# Mutations in a nanobody modelled against a pentapeptide repeat protein

A lone tyrosine was the only aromatic residue at the site examined here, a stretch of loops on a bacterial pentapeptide repeat-containing protein. The binder was a nanobody, with binding loops CDR1, CDR2 and CDR3. All structures and binding outcomes were computed, and none was measured experimentally.

Target sequence: MAENYSHQDMRGKDLSGKDLRGVDASYCHFEGANLEGANLSSGMLYGAYLTGANLTRARLRYVNMTYGELAGANLTDADLTGSILTGANMEGTILTGAILTDMIGYQPPEAEA

Starting nanobody sequence: QVQLQESGGGLVQAGGSLRLSCAASGNIRNVLLMGWYRQAPGKERELVAGIVNYSFTIYADSVKGRFTISRDNAKNTVYLQMNSLKPEDTAVYYCAVDQANDDDPGSDDEYWGQGTQVTVSS

A model of the two together, with the target as the first chain:
């Protein structure tokens, strides 16, 4: 059974390295959370709050982040292959070294590739 | 071991429709994505559409509104309905399954079909 974090308050939590594949985290609060190296692949993060979250080296393959709040999130070296970012707030998001293949609904600024 | 067999490709005039089928067999467990990629001559393989974790669908921006992916759960078969086809859709279409590795949660097992040619004439 996939874990259900929908609407949960995970602000500032240490979730580094955690296997969260297929998680339902719609509208979950991850502001400032440590998700370094976590595997969120195939997860549902619709409307999730990731402001300032540490997602360094996270696996985010095929994640639905429609309307997500990712302002200031650190996605250094993260794998975002096939993820949906339609309507997401990406202001100030760090994408250094990230894999941006087949992303949907987001066109990164030219300097970030 | 997962085996994938595509069918339904062919030659079609611009504006036309095709329906691709992909039958999956073998040990199908812990699926992250079941869907379709395509590769046009001289281009990299790209994701077209997928059913993710049996819960939601994804579509490349270039096909959104024209292509519809669906699944017949009883048959382990995924379909791609391709409407309003354009010459730019000409490619070999590959069925793909990405499965989570039970012994190494940080990696995936990728399985690919043989490919089926879709040619859209102007």
């Amino acid at each position: 059974m996939a874990e259900n974090y929908s609407h949960q308050d995970m602000r500032g939590k240490d979730l580094s390295g955690k296997d969260l594949r297929g998680v339902d985290a719609s509208y979950c609060h991850f502001e400032g959370a440590n998700l370094e190296g976590a595997n969120l692949s195939s997860g549902m993060l619709y409307g999730a709050y990731l402001t300032g979250a540490n997602l360094t080296r996270a696996r985010l393959r095929y994640v639905n982040m429609t309307y997500g709040e990712l302002a200031g999130a650190n996605l250094t070296d993260a794998d975002l292959t096939g993820s949906i970012l339609t309507g997401a707030n990406m202001e100030g998001t760090i994408l250094t070294g990230a894999i941006l293949t087949d992303m949907i609904g987001y066109q990164p600024p030219e300097a970030e590739a | 071991q997962v085996q994938l067999q595509e069918s339904g490709g062919g030659l079609v005039q611009a504006g036309g429709s095709l329906r691709l089928s992909c039958a999956a067999s073998g040990n199908i467990r812990n699926v992250l994505l079941m869907g379709w990629y395509r590769q046009a001559p001289g281009k990299e393989r790209e994701l077209v559409a997928g059913i993710v974790n049996y819960s939601f669908t994804i579509y490349a921006d270039s096909v959104k509104g024209r292509f519809t992916i669906s699944r017949d759960n009883a048959k382990n078969t995924v379909y791609l309905q391709m409407n309003s086809l354009k010459p730019e859709d000409t490619a070999v279409y590959y069925c793909a399954v990405d499965q989570a590795n039970d012994d190494d949660p940080g990696s995936d097992d990728e399985y690919w079909g043989q490919g089926t040619q879709v040619t859209v004439s102007s």

Residues were numbered sequentially along each chain, without an antibody numbering scheme. Every mutation was in the nanobody, and each variant was compared with its parent, the best design up to that point.

## Leu33Ile, Val52Ile, Phe56Tyr and Ala100Asn

These mutations spanned all three CDRs of the starting design, which had no reliable pose and thus no assignable contacts. Once they were introduced, binding was expected to decrease. The variant was also unplaced, leaving no contacts to explain the decline, and the starting design remained the parent.

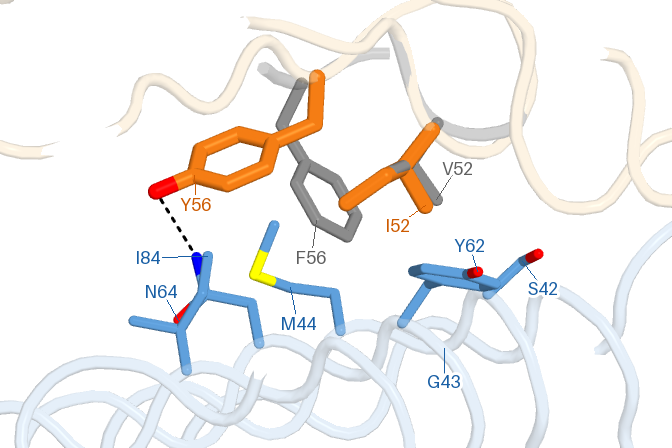
Phe56Tyr and Val52Ile near target Ser42, Met44, Tyr62 and Asn64, with old side chains in gray, new ones in orange and target residues in blue. Each close-up shows one of several predicted models, with close polar atoms joined by dashes; the discussion ignores those that don't recur across predictions.

## Phe56Met

A flexible side chain replaced a CDR2 aromatic ring whose partners were still unknown. With Phe56Met, the nanobody was expected to bind less tightly, and the mutation was dropped. The pose stayed uncertain, so a preference for a ring here could only be inferred.

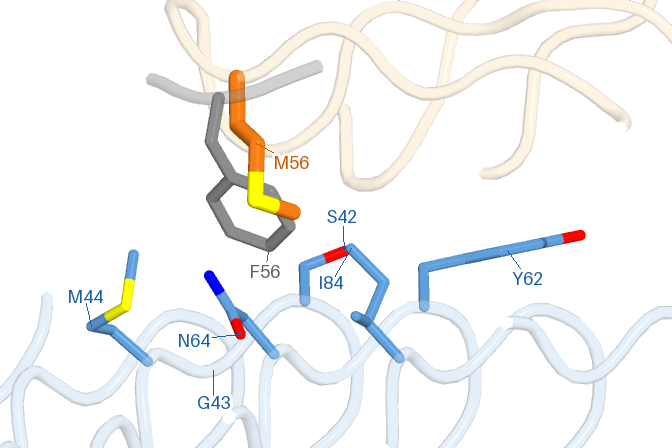
Phe56Met beside target Met44, Tyr62, Asn64 and Ile84.

## Pro105Val

Pro105 lay in CDR3, likewise without defined contacts. Carrying valine there, the nanobody was predicted to be a stronger binder, and it became the parent. A credible pose emerged, in which Val105 packed against target Asp19 and hydrogen-bonded through its backbone to target Asn39. Proline lacks an amide hydrogen and restricts the backbone, so its removal may have let the loop make this bond.

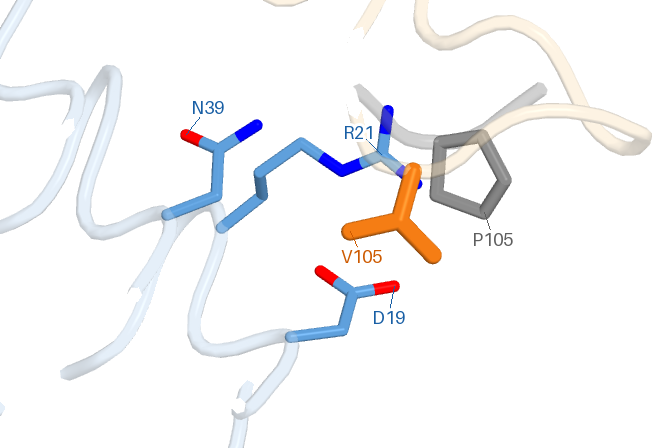
Pro105Val with target Asp19, Arg21 and Asn39.

## Ile58Trp

Ile58 in CDR2 rested against target Ile84. Once tryptophan took its place, predicted binding fell sharply, and isoleucine was retained. The variant could no longer be positioned with confidence. The bulky indole was probably too large for a contact between compact aliphatic side chains.

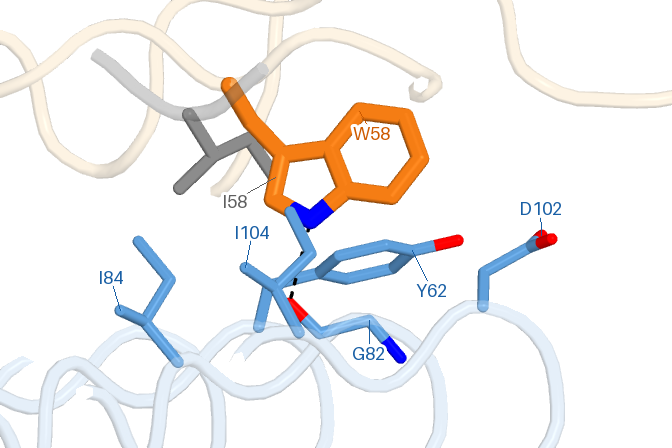
Ile58Trp near target Tyr62, Ile84 and Ile104.

## Leu33Phe

Leu33 in CDR1 packed against target Tyr62, the site's aromatic residue. With Leu33Phe, tighter binding was expected, and the mutation was carried forward. Phe33 kept the same partner, and its flat ring plausibly met the tyrosine over a broader surface.

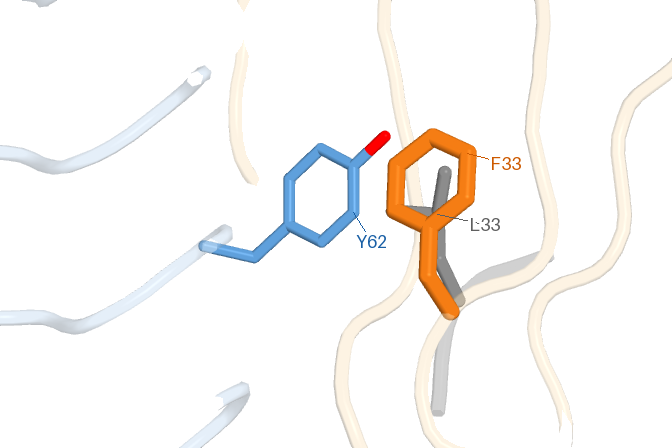
Leu33Phe beside target Tyr62.

## Leu32Tyr, Phe33Ile, Val105His and Glu110Asp

In CDR1, Leu32 lay against target Arg21 and Ser42, with a backbone hydrogen bond to the latter, and Phe33 met target Tyr62. In CDR3, Val105 engaged target Asp19 and Asn39, and Glu110 formed a salt bridge with target Arg61. Carrying all four mutations, the nanobody was probably a far weaker binder, and it was discarded. No dependable pose remained. The ring at position 33 and the reach of Glu110 were both lost, but individual effects could not be separated.

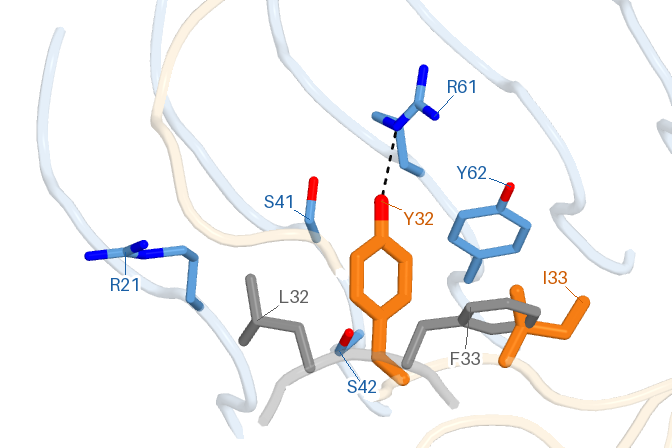
Leu32Tyr and Phe33Ile near target Arg21, Ser42 and Tyr62.

## Asp98Glu

Asp98 in CDR3 formed a salt bridge with target Arg61. Once it was lengthened to glutamate, binding was expected to increase, and the variant became the parent. Glu98 paired with target Arg59 as well as Arg61, and also packed against Arg61. The extra methylene apparently brought the carboxylate within reach of both arginines.

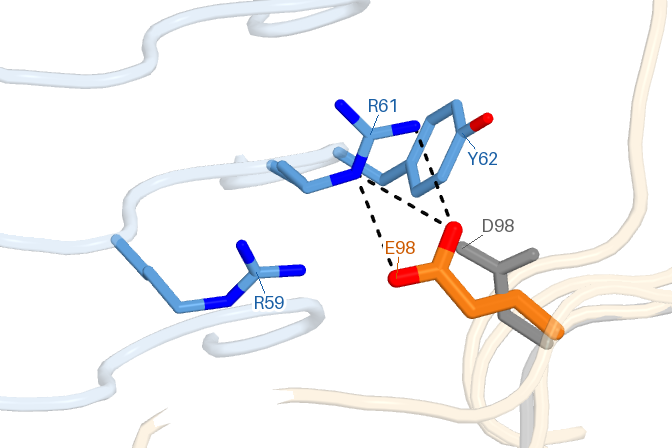
Asp98Glu with target Arg59, Arg61 and Tyr62.

## Phe33Tyr, Ile58Met, Tyr59Phe and Asn101Thr

Phe33 packed on target Tyr62, Ile58 on target Tyr62 and Ile84, and Tyr59 only grazed target Ile104. The backbone of Asn101 in CDR3 hydrogen-bonded to target Arg21. With these mutations, the nanobody was expected to bind much less tightly, and none was kept. The pose became uncertain. Altering both residues beside target Tyr62 may have spoiled the fit, although no mutation was isolated.

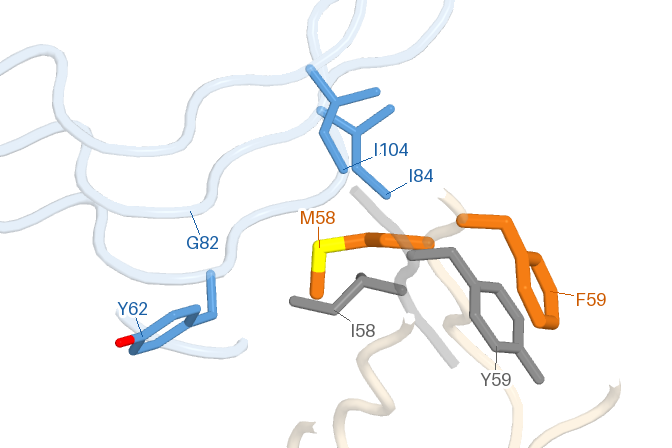
Ile58Met and Tyr59Phe near target Tyr62, Ile84 and Ile104.

## Val52Tyr, Phe56Val, Tyr59Ile and Asp104Gln

In CDR2, Val52 sat against target Ser42 and Tyr62, and Phe56 against target Met44 and Asn64. Tyr59 and, in CDR3, Asp104 lightly touched target Ile104 and Arg21, respectively. Carrying this set, the nanobody was predicted to be a much weaker binder, and the parent stood.

Tyr52 packed on target Tyr62, Gly82 and Ile84 and hydrogen-bonded to the Gly82 backbone, while the Gln104 backbone bonded to target Arg21. Nanobody Asn53 switched from target Gly22 to Ser42. However, Val56 made only glancing contact, Ile59 had no steady partner, and nanobody Ile58 left target Tyr62. Framework Leu47 also lost its backbone bond to target Asp102. The new contacts apparently did not make up for the disturbed ones.

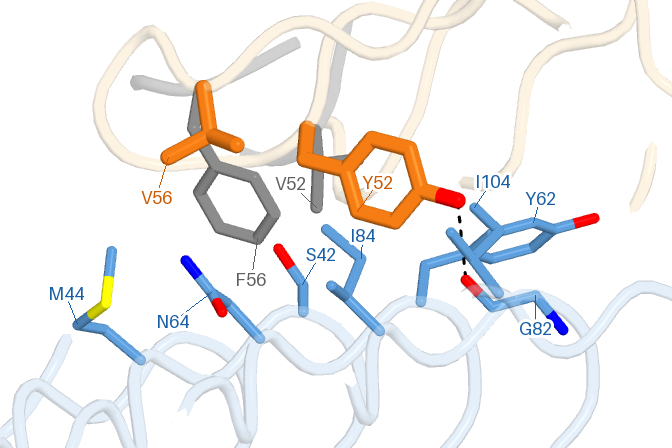
Val52Tyr and Phe56Val among target Ser42, Met44, Tyr62, Asn64, Gly82 and Ile84.

## Leu32Ile, Phe33Tyr, Ser107Ala and Glu110Asp

Leu32 contacted target Arg21 and Ser42, Phe33 target Tyr62, and Glu110 target Arg61. Ser107 in CDR3 brushed target Arg21 and Arg59. Once all four were replaced, predicted binding decreased steeply, and the variant was set aside. It had no reliable pose. Phe33Tyr and Glu110Asp had each appeared in an earlier unfavorable combination, which made them suspects without establishing a cause.

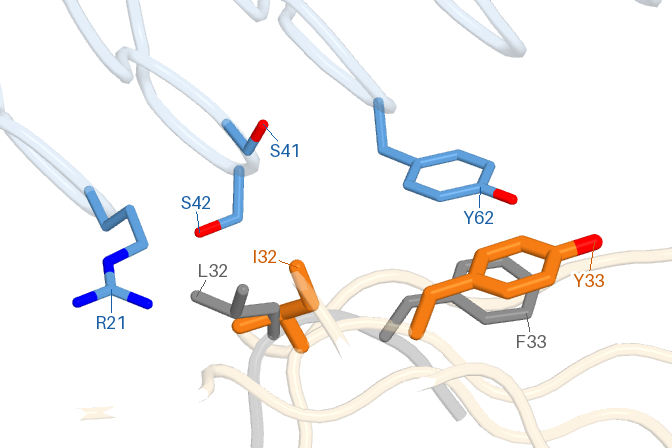
Leu32Ile and Phe33Tyr near target Arg21, Ser42 and Tyr62.

## Thr57Pro, Tyr59Asn, Ala100Lys and Gly106Arg

In CDR2, Thr57 had no steady target contact and Tyr59 grazed target Ile104. In CDR3, Ala100 packed on target Arg21 and Gly106 skimmed target Arg59. With these mutations, the nanobody was expected to bind more tightly, and all four entered the parent.

Pro57, Asn59 and Arg106 remained peripheral, and Lys100 packed on target Arg21 despite their like charges. Elsewhere, nanobody Phe56 gained packing on target Ile84 and framework Asp61 on target Ile104, while Asn53 lost its bond to the target Gly22 backbone. CDR2 may have settled differently, but the gain could not be assigned to any one mutation.

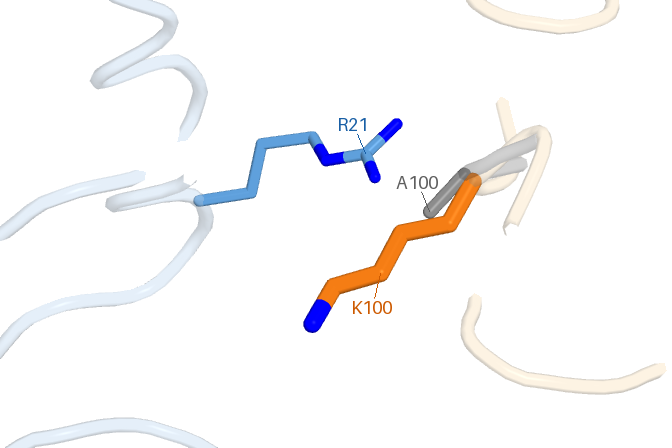
Ala100Lys beside target Arg21.

## Val52Gly, Phe56Tyr, Glu98Lys and Asp108Ser

Val52 packed on target Ser42 and Tyr62, and Phe56 on target Met44, Asn64 and Ile84. Glu98 formed salt bridges with target Arg59 and Arg61, while Asp108 in CDR3 paired with target Arg21 and Arg59 and hydrogen-bonded to target Asn39. Carrying these mutations, the nanobody was probably a far weaker binder, and it was not retained. It could not be placed reliably. Reversing one acidic charge and removing another opposite the arginines was a likely cause, though the loss of the Val52 side chain may have contributed.

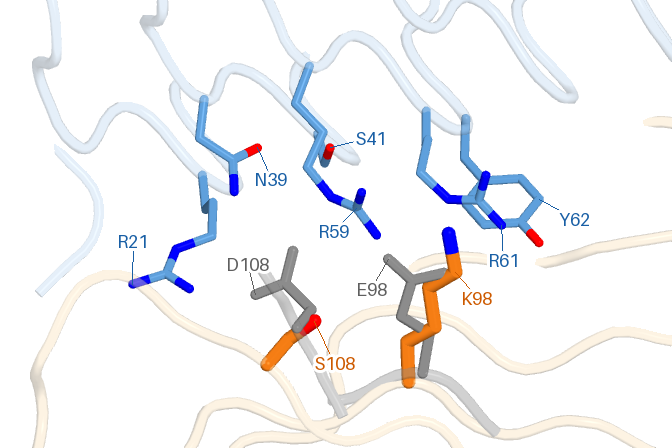
Asp108Ser and Glu98Lys, overlaid on the parent's pose, near target Arg21, Asn39, Arg59 and Arg61.

## Glu98Gln

This mutation neutralized the side chain paired with target Arg59 and Arg61 while preserving its length. Once it was made, binding was expected to decrease greatly, and glutamate was kept. Gln98 packed on target Tyr62 and formed no salt bridges. Nanobody Asp108 lost its bond to target Asn39, although the Ser107 backbone gained one to target Arg21. Together with Asp98Glu, this suggested that position 98 needed both negative charge and reach.

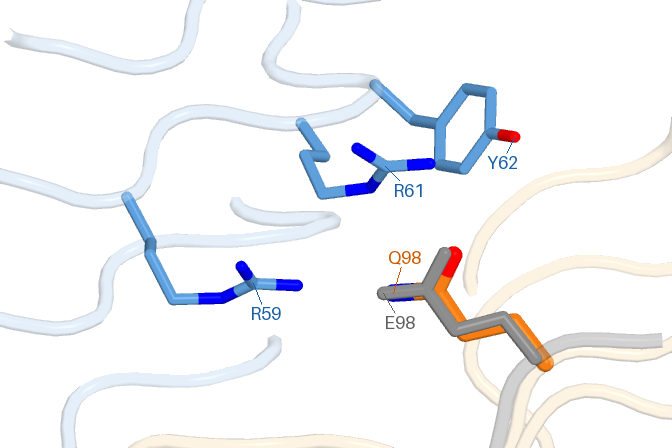
Glu98Gln with target Arg59, Arg61 and Tyr62.

## Ser55Arg

Ser55 in CDR2 made no persistent contact with the target. With Ser55Arg, the nanobody was expected to bind about as tightly, and the parent was unchanged. Arg55 also found no partner, which probably explained the tolerance. Nanobody Glu98 gained packing on target Arg61 and Phe56 lost it on target Asn64 and Ile84, with little net effect.

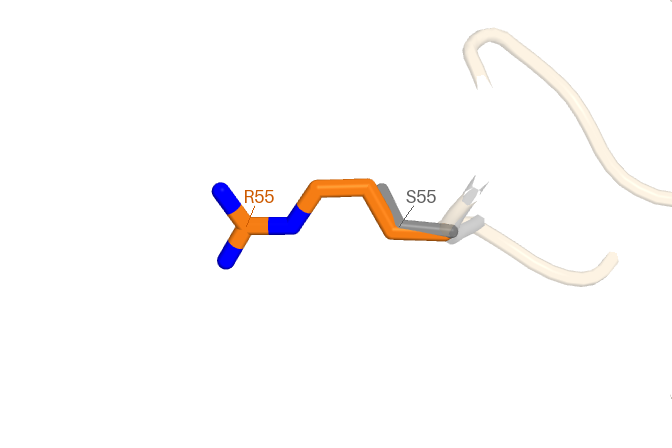
Ser55Arg, with no target residue close enough to be drawn.

## Phe56Tyr

Phe56 lay against target Met44, Asn64 and Ile84. Carrying tyrosine there, the nanobody was predicted to bind much like the parent, so phenylalanine stayed. Tyr56 preserved the packing and added a hydrogen bond to target Asn64. That bond may have merely repaid the cost of removing water from the hydroxyl.

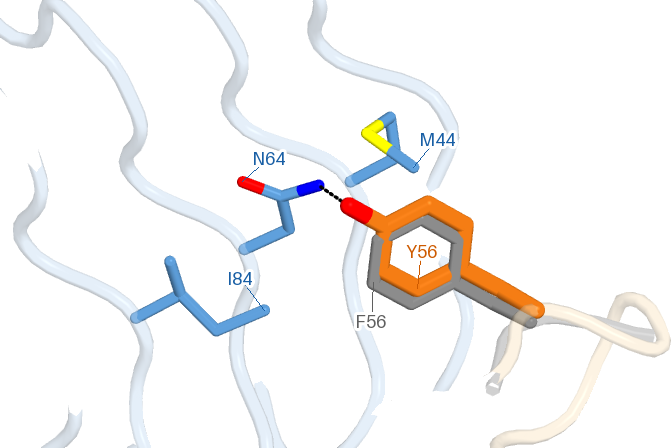
Phe56Tyr with target Met44, Asn64 and Ile84.

## Val105Leu

Val105 packed on target Asp19 and bonded through its backbone to target Asn39. Once leucine was substituted, binding was expected to stay roughly level, and valine was retained. Leu105 kept these contacts and also packed on Asn39, while nanobody Glu98 gained packing on target Arg61. The backbone bond seemed to matter more than the exact aliphatic side chain.

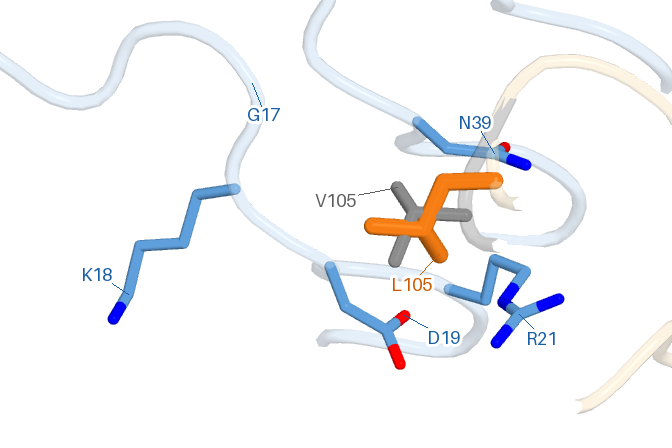
Val105Leu near target Lys18, Asp19, Arg21 and Asn39.

## Lys100Asp

Lys100 packed against target Arg21, placing positive charges close together. With Lys100Asp, the nanobody was expected to bind less tightly, and lysine was kept. Asp100 preserved the packing and formed a salt bridge with Arg21, so the contacts did not explain the decline. Another carboxylate may have been unwelcome in an already acidic CDR3.

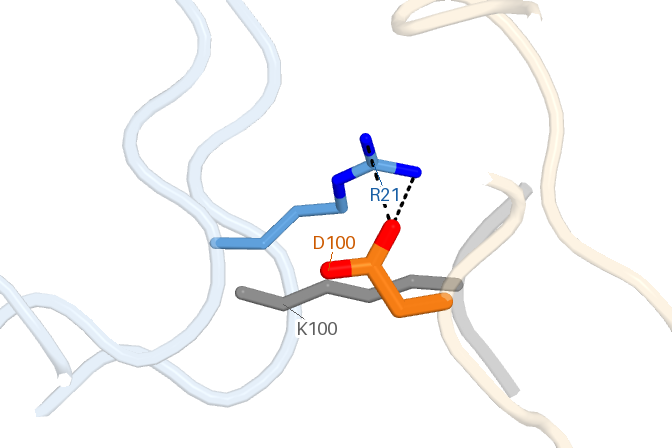
Lys100Asp beside target Arg21.

## Leu32Phe, Phe33Pro, Ile58Pro and Arg106Phe

Leu32 met target Arg21 and Ser42, Phe33 target Tyr62, and Ile58 target Ile84 and Ile104. Arg106 only brushed target Arg59. Carrying these mutations, the nanobody was probably a much weaker binder, and it was discarded. No trustworthy pose was obtained. The prolines may have distorted the backbone as well as removing packing side chains, but neither was tested alone.

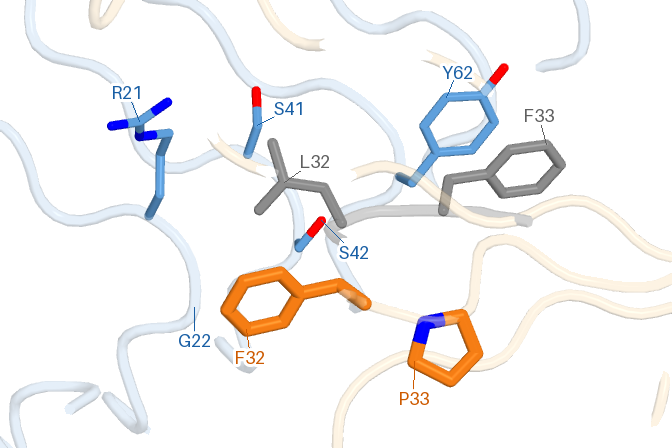
Leu32Phe and Phe33Pro near target Arg21, Ser42 and Tyr62.

## Asn53Tyr, Asn59Ile, Glu98Asp and Val105Lys

In CDR2, Asn53 lightly touched target Gly22 and Ser42, and Asn59 target Ile104. Glu98 paired with target Arg59 and Arg61, and Val105 engaged target Asp19 and Asn39. Once these were mutated together, predicted binding dropped markedly, and the parent was retained.

Tyr53 had no steady contact, Ile59 stayed marginal, and Lys105 kept the contacts of valine. Asp98 paired with target Arg61 but no longer with Arg59. Nanobody Val52, Asp61 and Asn101 lost contacts with target Tyr62, Ile104 and Arg21, respectively, while Phe56 gained packing on target Val63 and Ser107 a backbone bond to target Arg21. Undoing Asp98Glu probably accounted for part of the decline.

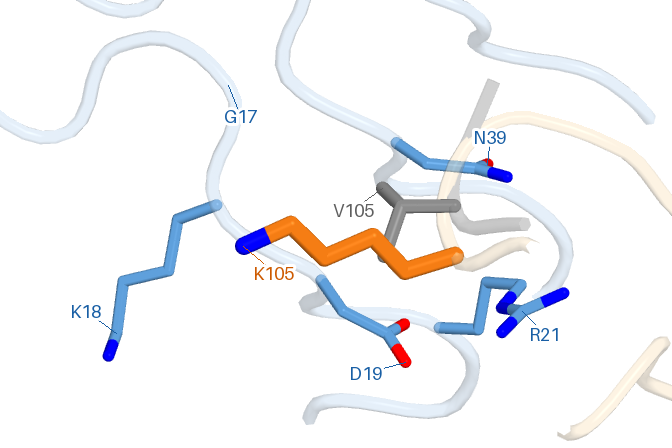
Val105Lys near target Lys18, Asp19, Arg21 and Asn39.

## The final design and the preferences of the target

The best design carried Leu33Phe, Thr57Pro, Tyr59Asn, Asp98Glu, Ala100Lys, Pro105Val and Gly106Arg. It had a confidently modelled interface and was predicted to bind far better than the starting nanobody.

Final sequence: QVQLQESGGGLVQAGGSLRLSCAASGNIRNVLFMGWYRQAPGKERELVAGIVNYSFPINADSVKGRFTISRDNAKNTVYLQMNSLKPEDTAVYYCAVEQKNDDDVRSDDEYWGQGTQVTVSS

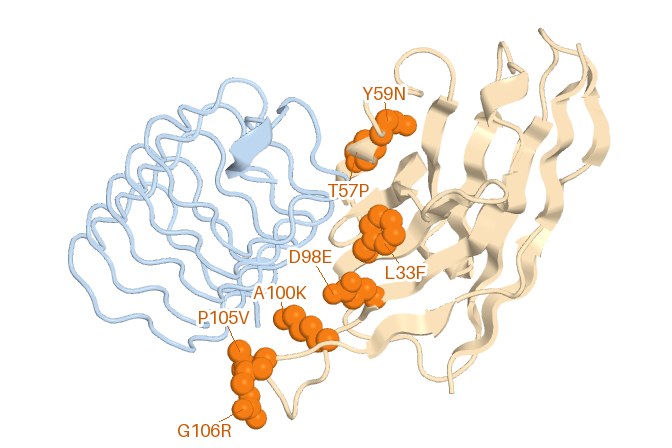
The whole final complex, with the target in pale blue, the nanobody in pale orange and side chains that differ from the start as orange spheres.

The predictions favored acidic CDR3 residues opposite target Arg21, Arg59 and Arg61. The clearest case was Glu98, where both charge and length appeared to count, with Asp108 and Glu110 completing the modelled salt bridges. Position 105 favored valine or leucine over proline, with the backbone bonded to target Asn39.

Around target Tyr62, the predictions favored Phe33, accompanied by Val52 packing and a hydrogen bond from framework Tyr37. Phenylalanine or tyrosine at position 56 suited target Met44, Asn64 and Ile84, and the compact Ile58 suited target Ile84 and Ile104. Leu32 contacted target Arg21 and Ser42, and framework Leu47 and Asp61 engaged target Asp102, Ile104 and Gly105, although none of these was tested singly.

The predictions argued against neutralizing or shortening Glu98, and against tryptophan at position 58, methionine at 56 and aspartate at 100. They also gave no support to adding polar contacts for their own sake, since neither a hydrogen bond from position 56 nor a salt bridge from position 100 improved modelled binding.